# Antibody mutations and predicted binding to Paenibacillus thioredoxin

The target is thioredoxin from Paenibacillus: MAIQHATDQNFNQLVQGNGVTVVNFWASWCGPCRMYAPILEAFANEAEGKVSVIKVNVDENPVTSAQYSIMSIPSTLIFQNSTLKYKETGILPARTLRTLVTGEAE

The starting antibody Fv, with its heavy (HC) and light (LC) chains each numbered sequentially: VH: QVQLVQSGAEVKKPGASVKVSCKGSGYTFTDFGLHWVRQAPGQRLEWIGEIYPKDGVARYNQKFKGRVTLTVDISASTAYMELSSLRSEDTAVYYCAREEDRKMAMGIWGQGTLVTVSS VL: DVVMTQSPLSLPVTPGEPASISCRSSQSVVAEDGVDLLNWYLQKPGQSPQLLIYGASKRFSGVPDRFSGSGSGTDFTLKISRVEAEDVGVYYCMQFLSAPGTFGQGTKVEIK

Modelled complex:
Amino acid sequence: MAIQHATDQNFNQLVQGNGVTVVNFWASWCGPCRMYAPILEAFANEAEGKVSVIKVNVDENPVTSAQYSIMSIPSTLIFQNSTLKYKETGILPARTLRTLVTGEAE
Amino acid sequence: QVQLVQSGAEVKKPGASVKVSCKGSGYTFTDFGLHWVRQAPGQRLEWIGEIYPKDGVARYNQKFKGRVTLTVDISASTAYMELSSLRSEDTAVYYCAREEDRKMAMGIWGQGTLVTVSS
Amino acid sequence: DVVMTQSPLSLPVTPGEPASISCRSSQSVVAEDGVDLLNWYLQKPGQSPQLLIYGASKRFSGVPDRFSGSGSGTDFTLKISRVEAEDVGVYYCMQFLSAPGTFGQGTKVEIK
Repeated sequence: MAIQHATDQNFNQLVQGNGVTVVNFWASWCGPCRMYAPILEAFANEAEGKVSVIKVNVDENPVTSAQYSIMSIPSTLIFQNSTLKYKETGILPARTLRTLVTGEAE
Repeated sequence: QVQLVQSGAEVKKPGASVKVSCKGSGYTFTDFGLHWVRQAPGQRLEWIGEIYPKDGVARYNQKFKGRVTLTVDISASTAYMELSSLRSEDTAVYYCAREEDRKMAMGIWGQGTLVTVSS
Repeated sequence: DVVMTQSPLSLPVTPGEPASISCRSSQSVVAEDGVDLLNWYLQKPGQSPQLLIYGASKRFSGVPDRFSGSGSGTDFTLKISRVEAEDVGVYYCMQFLSAPGTFGQGTKVEIK
């Protein structure tokens, strides 16, 4: 499944609703972001139908980036039922993503 | 002053391994990615791989296919490149280089380490 | 792997004259957000490489303004408006849109 790219105009719609949404803040000039991308893609495929995964480019979407105080990238936000539950910086391994999404140790 | 200082020249036989160190100073070691690049005599530069010390995550050029391991010792502000199953074509100068913030480019380079593989 | 092709491979210059180096990639090096992930390095005789230009056109800190980069997509140019003796060495373009990052063959600039 393709990861969706949010904008300042549609971000709030994309994180609304029941269920879990994983949000990645990134930019093309960010080396660690490019290493994180395949981890997120594999996770999105693994979690297809259960978890939504979206990306926000920080240079193109300054309003959303400021709203969540994104100070470094990559950053990962996890929303559960429209509520922000986790905000993490850096590259997260797949096992960490799975744990945060379920709220359980694996 | 930001510096990367590498370990000294090595002479190895085919089939052996080599481990090159790269010590960073004058900056917060965990804030920047490190790259490894080599240059065989008279040849172009060749990218080997990269590591981000904060997370310990590494990525490699597939050409080296499991022969290269990149590691860091954060407490010593030192990165390591280990290349195994050495061949004569691995004779080269090996560089470490720091990725610059917001640039996807290598702005600070070590002095290079000559690795010679000969029988 | 993305192949980077430089021309010329050898560039003898007279001090004070301009110089121009071409770099062509086998596929686009433009990221989806429009950033060209194309860098230029200079390796002076007996030295480690040094970064000159990143993002196709942006000068790295401390690089004189006689160096400029231009181009996008697959075709890039490095220009030196007036070559100085300290500019001799081998110039490399490099892409890092796709892993592995790859370098051109190098262009040797020397004083004639």

All structures and binding outcomes here are computed, not measured.

## Step 1: HC Tyr52

Q: Does isoleucine in place of HC Tyr52 leave the target bound more firmly than it is by the parent, our best design so far?

A: No, less firmly, by prediction, so the starting design remains the parent. The tyrosine in CDR-H2 rests against target Gly31, Pro32 and Met35. Its flat ring may suit that surface, but the isoleucine variant yields no reliable structure to compare.

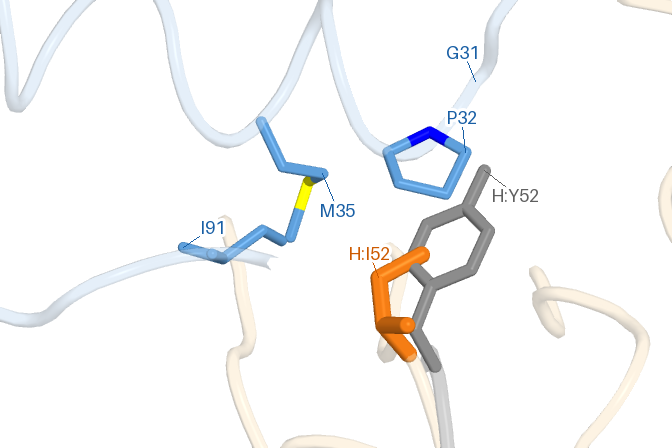
Isoleucine (orange) in place of HC Tyr52 (gray), with target Gly31, Pro32, Met35 and Ile91 (blue). In every panel, a dashed line is a polar contact in that particular model; the text counts only contacts that most of the models share.

## Step 2: LC Asp33

Q: If you tried leucine in place of LC Asp33, what would you anticipate for binding?

A: A predicted decline, and the parent stays. This CDR-L1 aspartate hydrogen-bonds to target Ser28, including its backbone, and to Asn57. Leucine's side chain cannot make such bonds, a plausible cause, although the variant's binding position is uncertain.

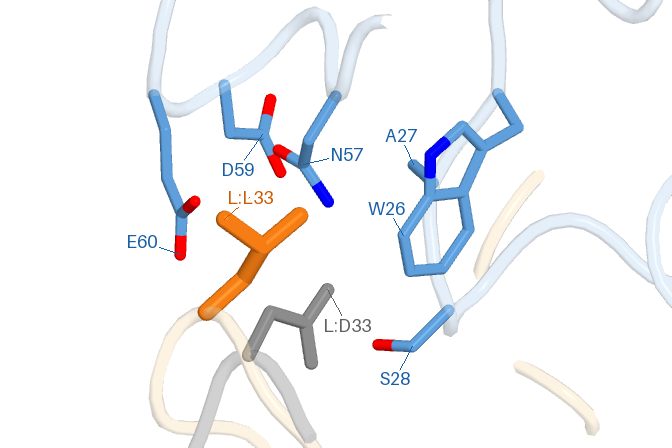
Leucine in place of LC Asp33, overlaid on the parent's pose, with target Trp26, Ser28, Asn57 and their neighbours.

## Step 3: LC Leu97

Q: With tryptophan in place of LC Leu97, how does the binder compare with the parent?

A: It is predicted to bind worse and is set aside. The leucine in CDR-L3 hydrogen-bonds through its backbone to target Arg34. A bulky indole might disturb that arrangement, but the modelled complex is too uncertain to tell.

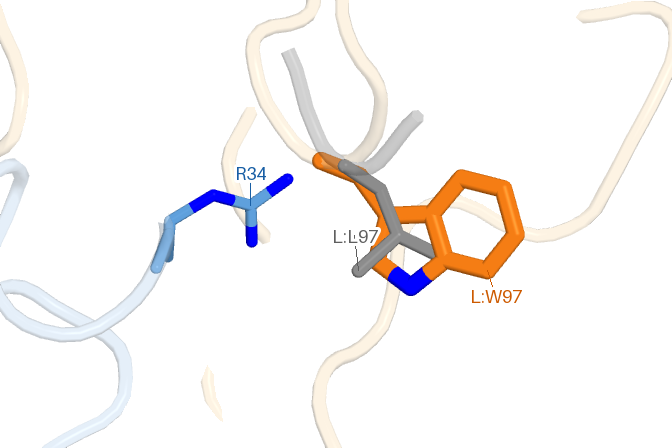
Tryptophan in place of LC Leu97, with target Arg34.

## Step 4: HC Gly33

Q: Is the effect of leucine in place of HC Gly33 on affinity positive, negative or null?

A: Strongly positive in the prediction, and this becomes the parent. Glycine at this CDR-H1 position makes no consistent contact, whereas leucine lies against target Gly31, Pro32 and Met35. Covering this nonpolar stretch of helix probably drives the gain.

Nearby, HC Glu99 trades a hydrogen bond to the target Gly31 backbone for a salt bridge with target Arg34. HC Tyr52 loses touch with target Met35, and LC Asp33 loses its bond to the target Ser28 backbone.

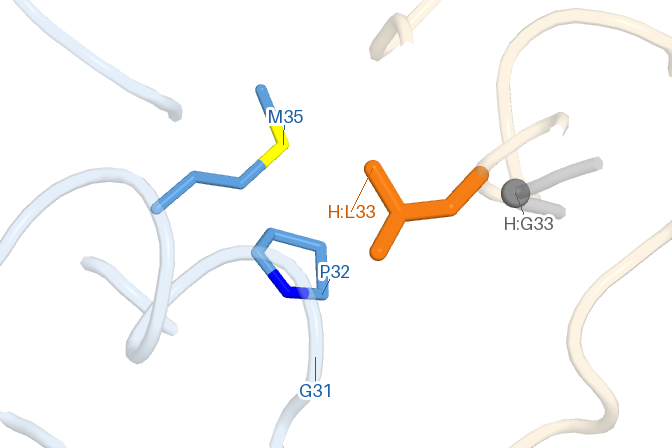
Leucine in place of HC Gly33, with target Gly31, Pro32 and Met35.

## Step 5: HC Met104

Q: What would you expect alanine in place of HC Met104 to do to binding, if anything?

A: Strengthen it, according to the prediction, and the mutation is carried forward. The CDR-H3 methionine touches target Trp29 and Arg34, while alanine touches only Trp29.

The smaller side chain may let its neighbours settle more favorably. HC Arg102 gains a salt bridge with target Asp59, and HC Glu99 and LC Asp33 regain their bonds to the target backbone. That apparently outweighs the loss of two other links to target Arg34, a salt bridge from HC Glu50 and packing from LC Phe96.

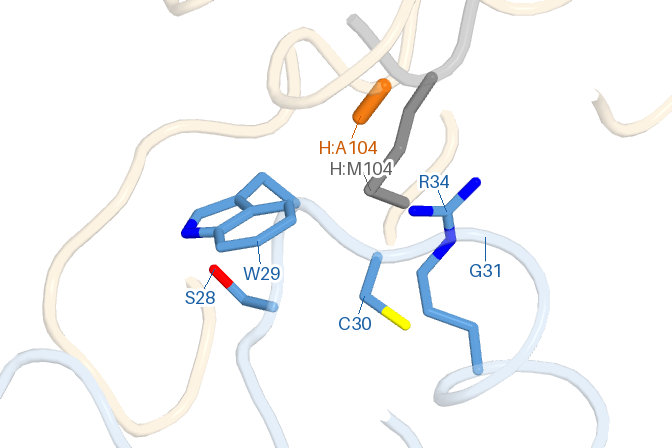
Alanine in place of HC Met104, with target Ser28, Trp29, Cys30, Gly31 and Arg34.

## Step 6: HC Tyr52

Q: Does serine in place of HC Tyr52 give a firmer hold on the target than the parent has?

A: No, the computed hold is weaker, so tyrosine stays. In this parent the ring sits against target Pro32 and Ile91, whereas serine only grazes Met35 and Ile91. HC Asp55 also loses its hydrogen bond to the target Ile91 backbone. Together with the isoleucine result, this suggests that the broad ring matters.

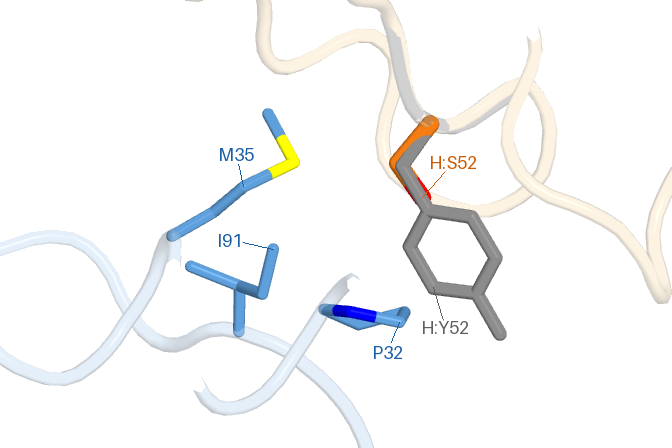
Serine in place of HC Tyr52, with target Pro32, Met35 and Ile91.

## Step 7: HC Leu33

Q: What outcome would you anticipate from methionine in place of HC Leu33?

A: Essentially no change in predicted binding, and leucine is kept. Leucine here contacts target Gly31 and Met35, and methionine reaches Pro32 as well. Either hydrophobic side chain seems able to fill the space that glycine leaves open.

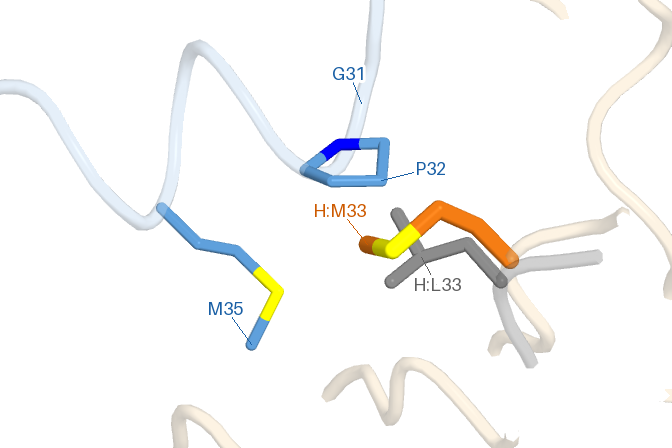
Methionine in place of HC Leu33, with target Gly31, Pro32 and Met35.

## Step 8: LC Asp33

Q: With alanine in place of LC Asp33, how does binding compare with the parent's?

A: It is modelled as worse, so aspartate remains. The hydrogen bonds from this position to target Ser28 and Asn57 disappear, as does the salt bridge from HC Arg102 to target Asp59. Alanine instead touches target Glu60 and bonds to it through its own backbone.

LC Glu32 gains a backbone hydrogen bond to target Ser28, and LC Phe96 returns to target Arg34, but these do not compensate. With leucine also faring worse, aspartate's polar bonds look important.

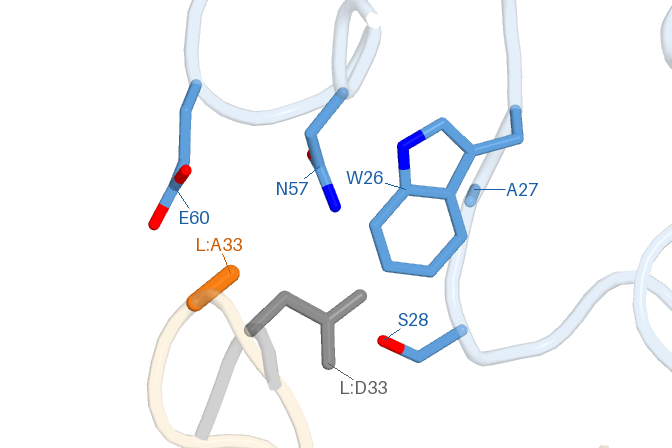
Alanine in place of LC Asp33, with target Trp26, Ala27, Ser28, Asn57 and Glu60.

## Step 9: HC Val57

Q: Does isoleucine in place of HC Val57 have a positive, negative or null effect on affinity?

A: About null, as computed, and the parent is unchanged. Both residues nestle against target Met35 and Ile91 from CDR-H2, so the extra carbon finds no new partner.

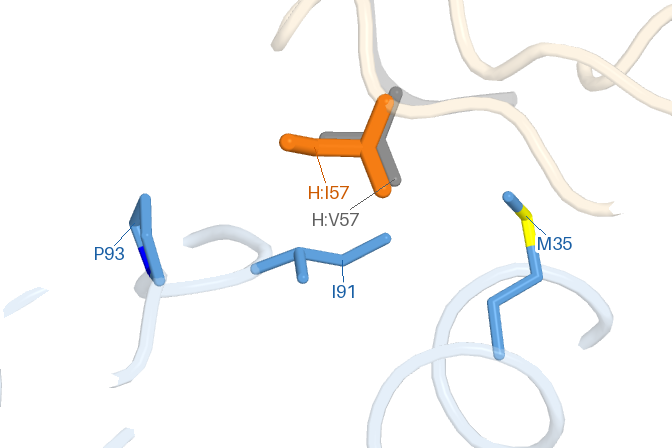
Isoleucine in place of HC Val57, with target Met35, Ile91 and Pro93.

## Step 10: HC Asp101

Q: What, if anything, should asparagine in place of HC Asp101 do to binding strength?

A: Probably nothing: the prediction is about level, and aspartate stays. This CDR-H3 residue only brushes target Trp29, and asparagine has no lasting contact. The charge seems to matter little at the fringe of the interface.

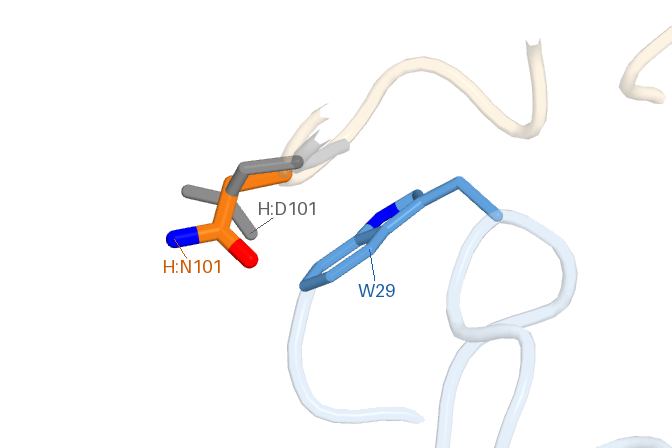
Asparagine in place of HC Asp101, with target Trp29.

## Step 11: HC Arg59

Q: Is the target bound more firmly with tryptophan in place of HC Arg59?

A: No, far less firmly in the prediction, and the mutation is dropped. The CDR-H2 arginine leans on target Met35, while tryptophan spreads across Arg34, Met35 and Pro38. The wider contact does not explain the loss. The rigid ring may fit poorly against the helix, or arginine's charge may be missed.

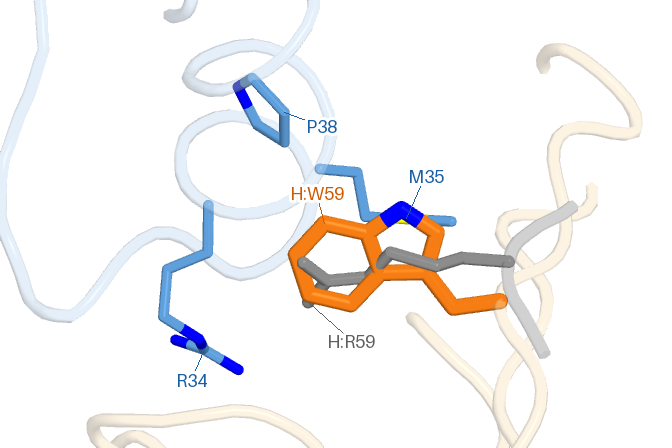
Tryptophan in place of HC Arg59, with target Arg34, Met35 and Pro38.

## Step 12: HC Ala104

Q: If you tried aspartate in place of HC Ala104, what would you anticipate?

A: A decline in modelled binding, so alanine is retained. Aspartate keeps the contact with target Trp29 and adds a salt bridge to Arg34, but HC Arg102 loses its bridge to target Asp59. The new pairing may not repay that loss and the cost of stripping water from a carboxylate.

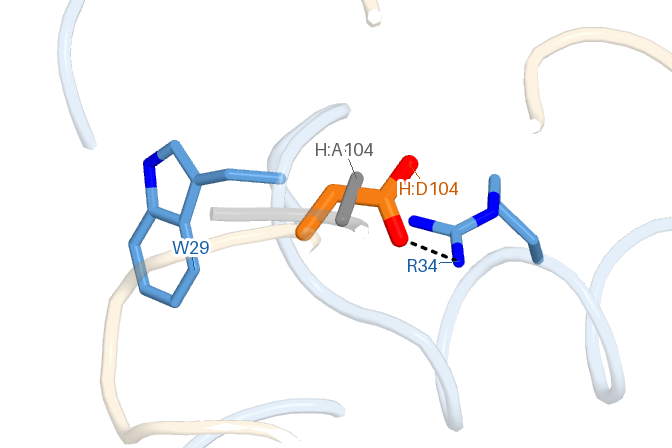
Aspartate in place of HC Ala104, with target Trp29 and Arg34.

## Step 13: HC Val57

Q: How does a binder with phenylalanine in place of HC Val57 compare with the parent?

A: It is predicted to bind comparably, and valine stays. The ring keeps contact with target Ile91 but exchanges Met35 for Pro93. As with isoleucine, extra hydrophobic bulk appears to be tolerated without being rewarded.

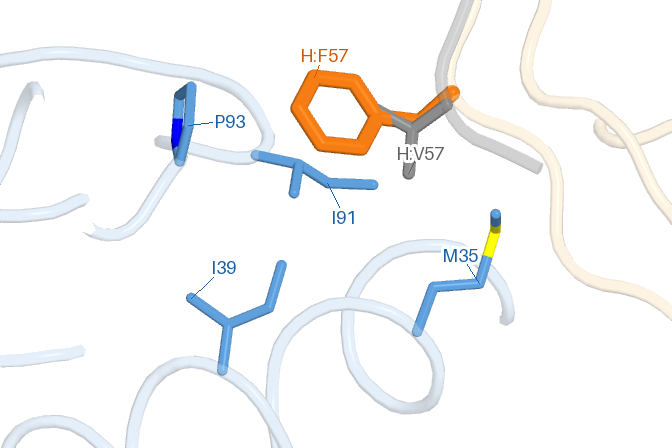
Phenylalanine in place of HC Val57, with target Met35, Ile39, Ile91 and Pro93.

## Step 14: HC Asp55

Q: Is glutamine in place of HC Asp55 positive, negative or null for affinity?

A: Positive, by computation, making this the new parent. Both residues hydrogen-bond from CDR-H2 to the target Ile91 backbone, but glutamine also lies along Gly90 and Ile91. Its longer, neutral side chain probably fits this loop more closely. Elsewhere, LC Glu32 gains contact with target His5, and HC Glu99 loses its bond to the target Gly31 backbone.

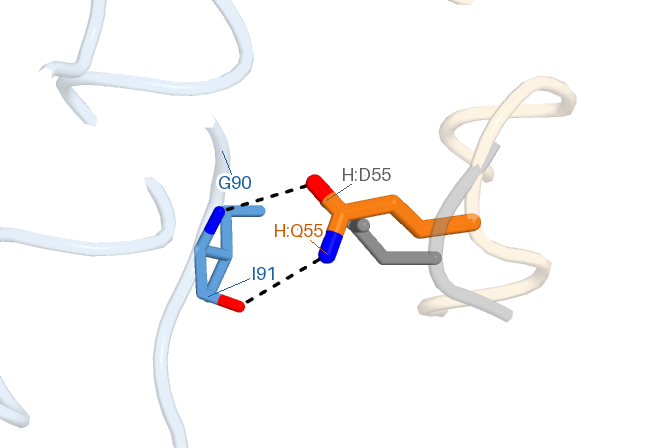
Glutamine in place of HC Asp55, with target Gly90 and Ile91.

## Step 15: HC Arg102

Q: What would you expect tryptophan in place of HC Arg102 to do to binding?

A: Weaken it, the prediction says, so arginine is kept. Both side chains meet target Trp29 from CDR-H3, but only arginine forms a salt bridge with target Asp59. Losing that charge pair is the likely cost.

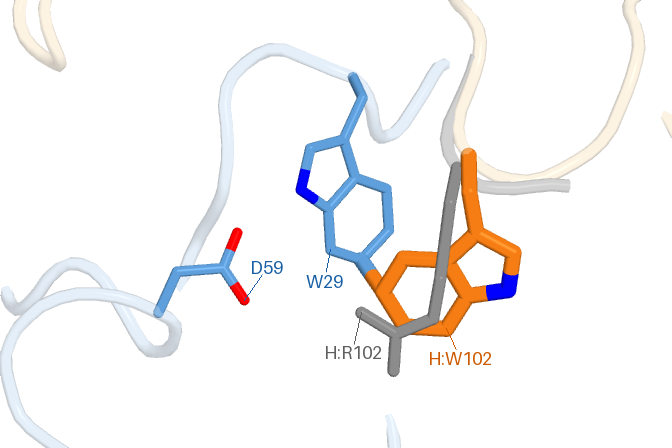
Tryptophan in place of HC Arg102, with target Trp29 and Asp59.

## Step 16: HC Ala104

Q: Does glutamate in place of HC Ala104 hold the target more firmly than the parent does?

A: No, predicted binding is far weaker, and the parent stands. Glutamate touches target Trp29 as alanine does, with no salt bridge to offset its charge. HC Tyr52 gains contact with target Met35 while HC Arg59 loses it, and LC Glu32 loses both its contact with target His5 and its salt bridge to Lys55. Alongside methionine and aspartate, this suggests a site best served by a small, uncharged residue.

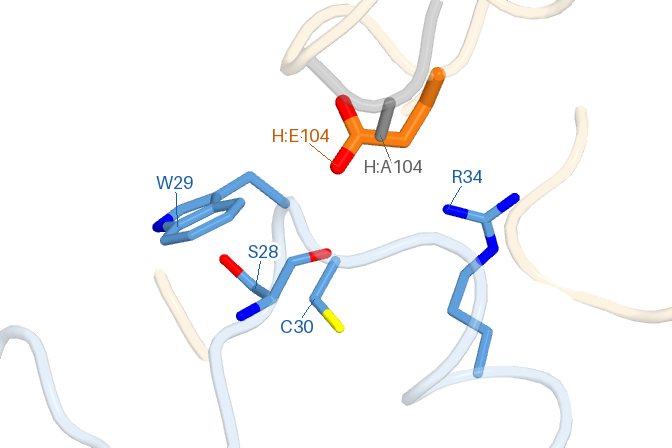
Glutamate in place of HC Ala104, with target Ser28, Trp29, Cys30 and Arg34.

## What this target wants from a binder

The best design of the series carries leucine in place of HC Gly33, glutamine in place of HC Asp55 and alanine in place of HC Met104. It is predicted to bind far better than the start, with a confidently modelled interface.

Its sequence is: VH: QVQLVQSGAEVKKPGASVKVSCKGSGYTFTDFLLHWVRQAPGQRLEWIGEIYPKQGVARYNQKFKGRVTLTVDISASTAYMELSSLRSEDTAVYYCAREEDRKAAMGIWGQGTLVTVSS VL: DVVMTQSPLSLPVTPGEPASISCRSSQSVVAEDGVDLLNWYLQKPGQSPQLLIYGASKRFSGVPDRFSGSGSGTDFTLKISRVEAEDVGVYYCMQFLSAPGTFGQGTKVEIK

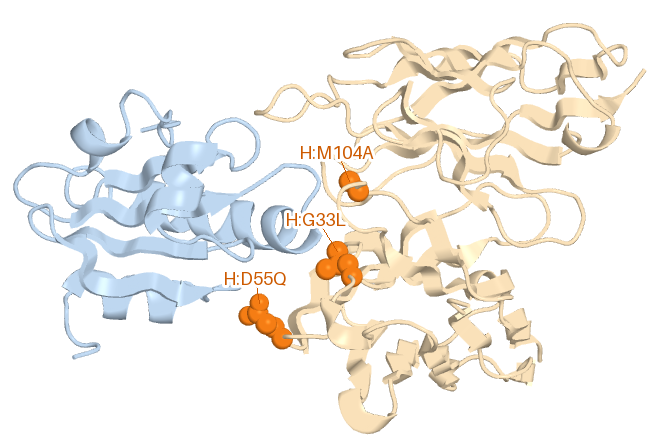
The whole final complex, with the target pale blue, the binder pale orange and the side chains that differ from the start as orange spheres.

The predictions favor hydrophobic cover over target Gly31, Pro32 and Met35, from leucine or methionine at HC 33 together with tyrosine at HC 52. Along target Gly90 and Ile91 they favor glutamine at HC 55, which both packs and hydrogen-bonds, while HC 57 accepts valine, isoleucine or phenylalanine. Beside target Trp29, they prefer a small, neutral alanine at HC 104.

Around this core, the predictions favor matched polar partners: LC Asp33 for target Ser28 and Asn57, and HC Arg102 for target Asp59. The final model also pairs HC Glu99 with target Arg34 and LC Glu32 with target Lys55, though no step mutates either glutamate.

They weigh against acidic residues at HC 104, nonpolar residues at LC 33, removal of the ring at HC 52, and tryptophan at HC 59, HC 102 or LC 97. An added contact or salt bridge alone does not ensure better predicted binding, so each mutation is best judged across the whole interface.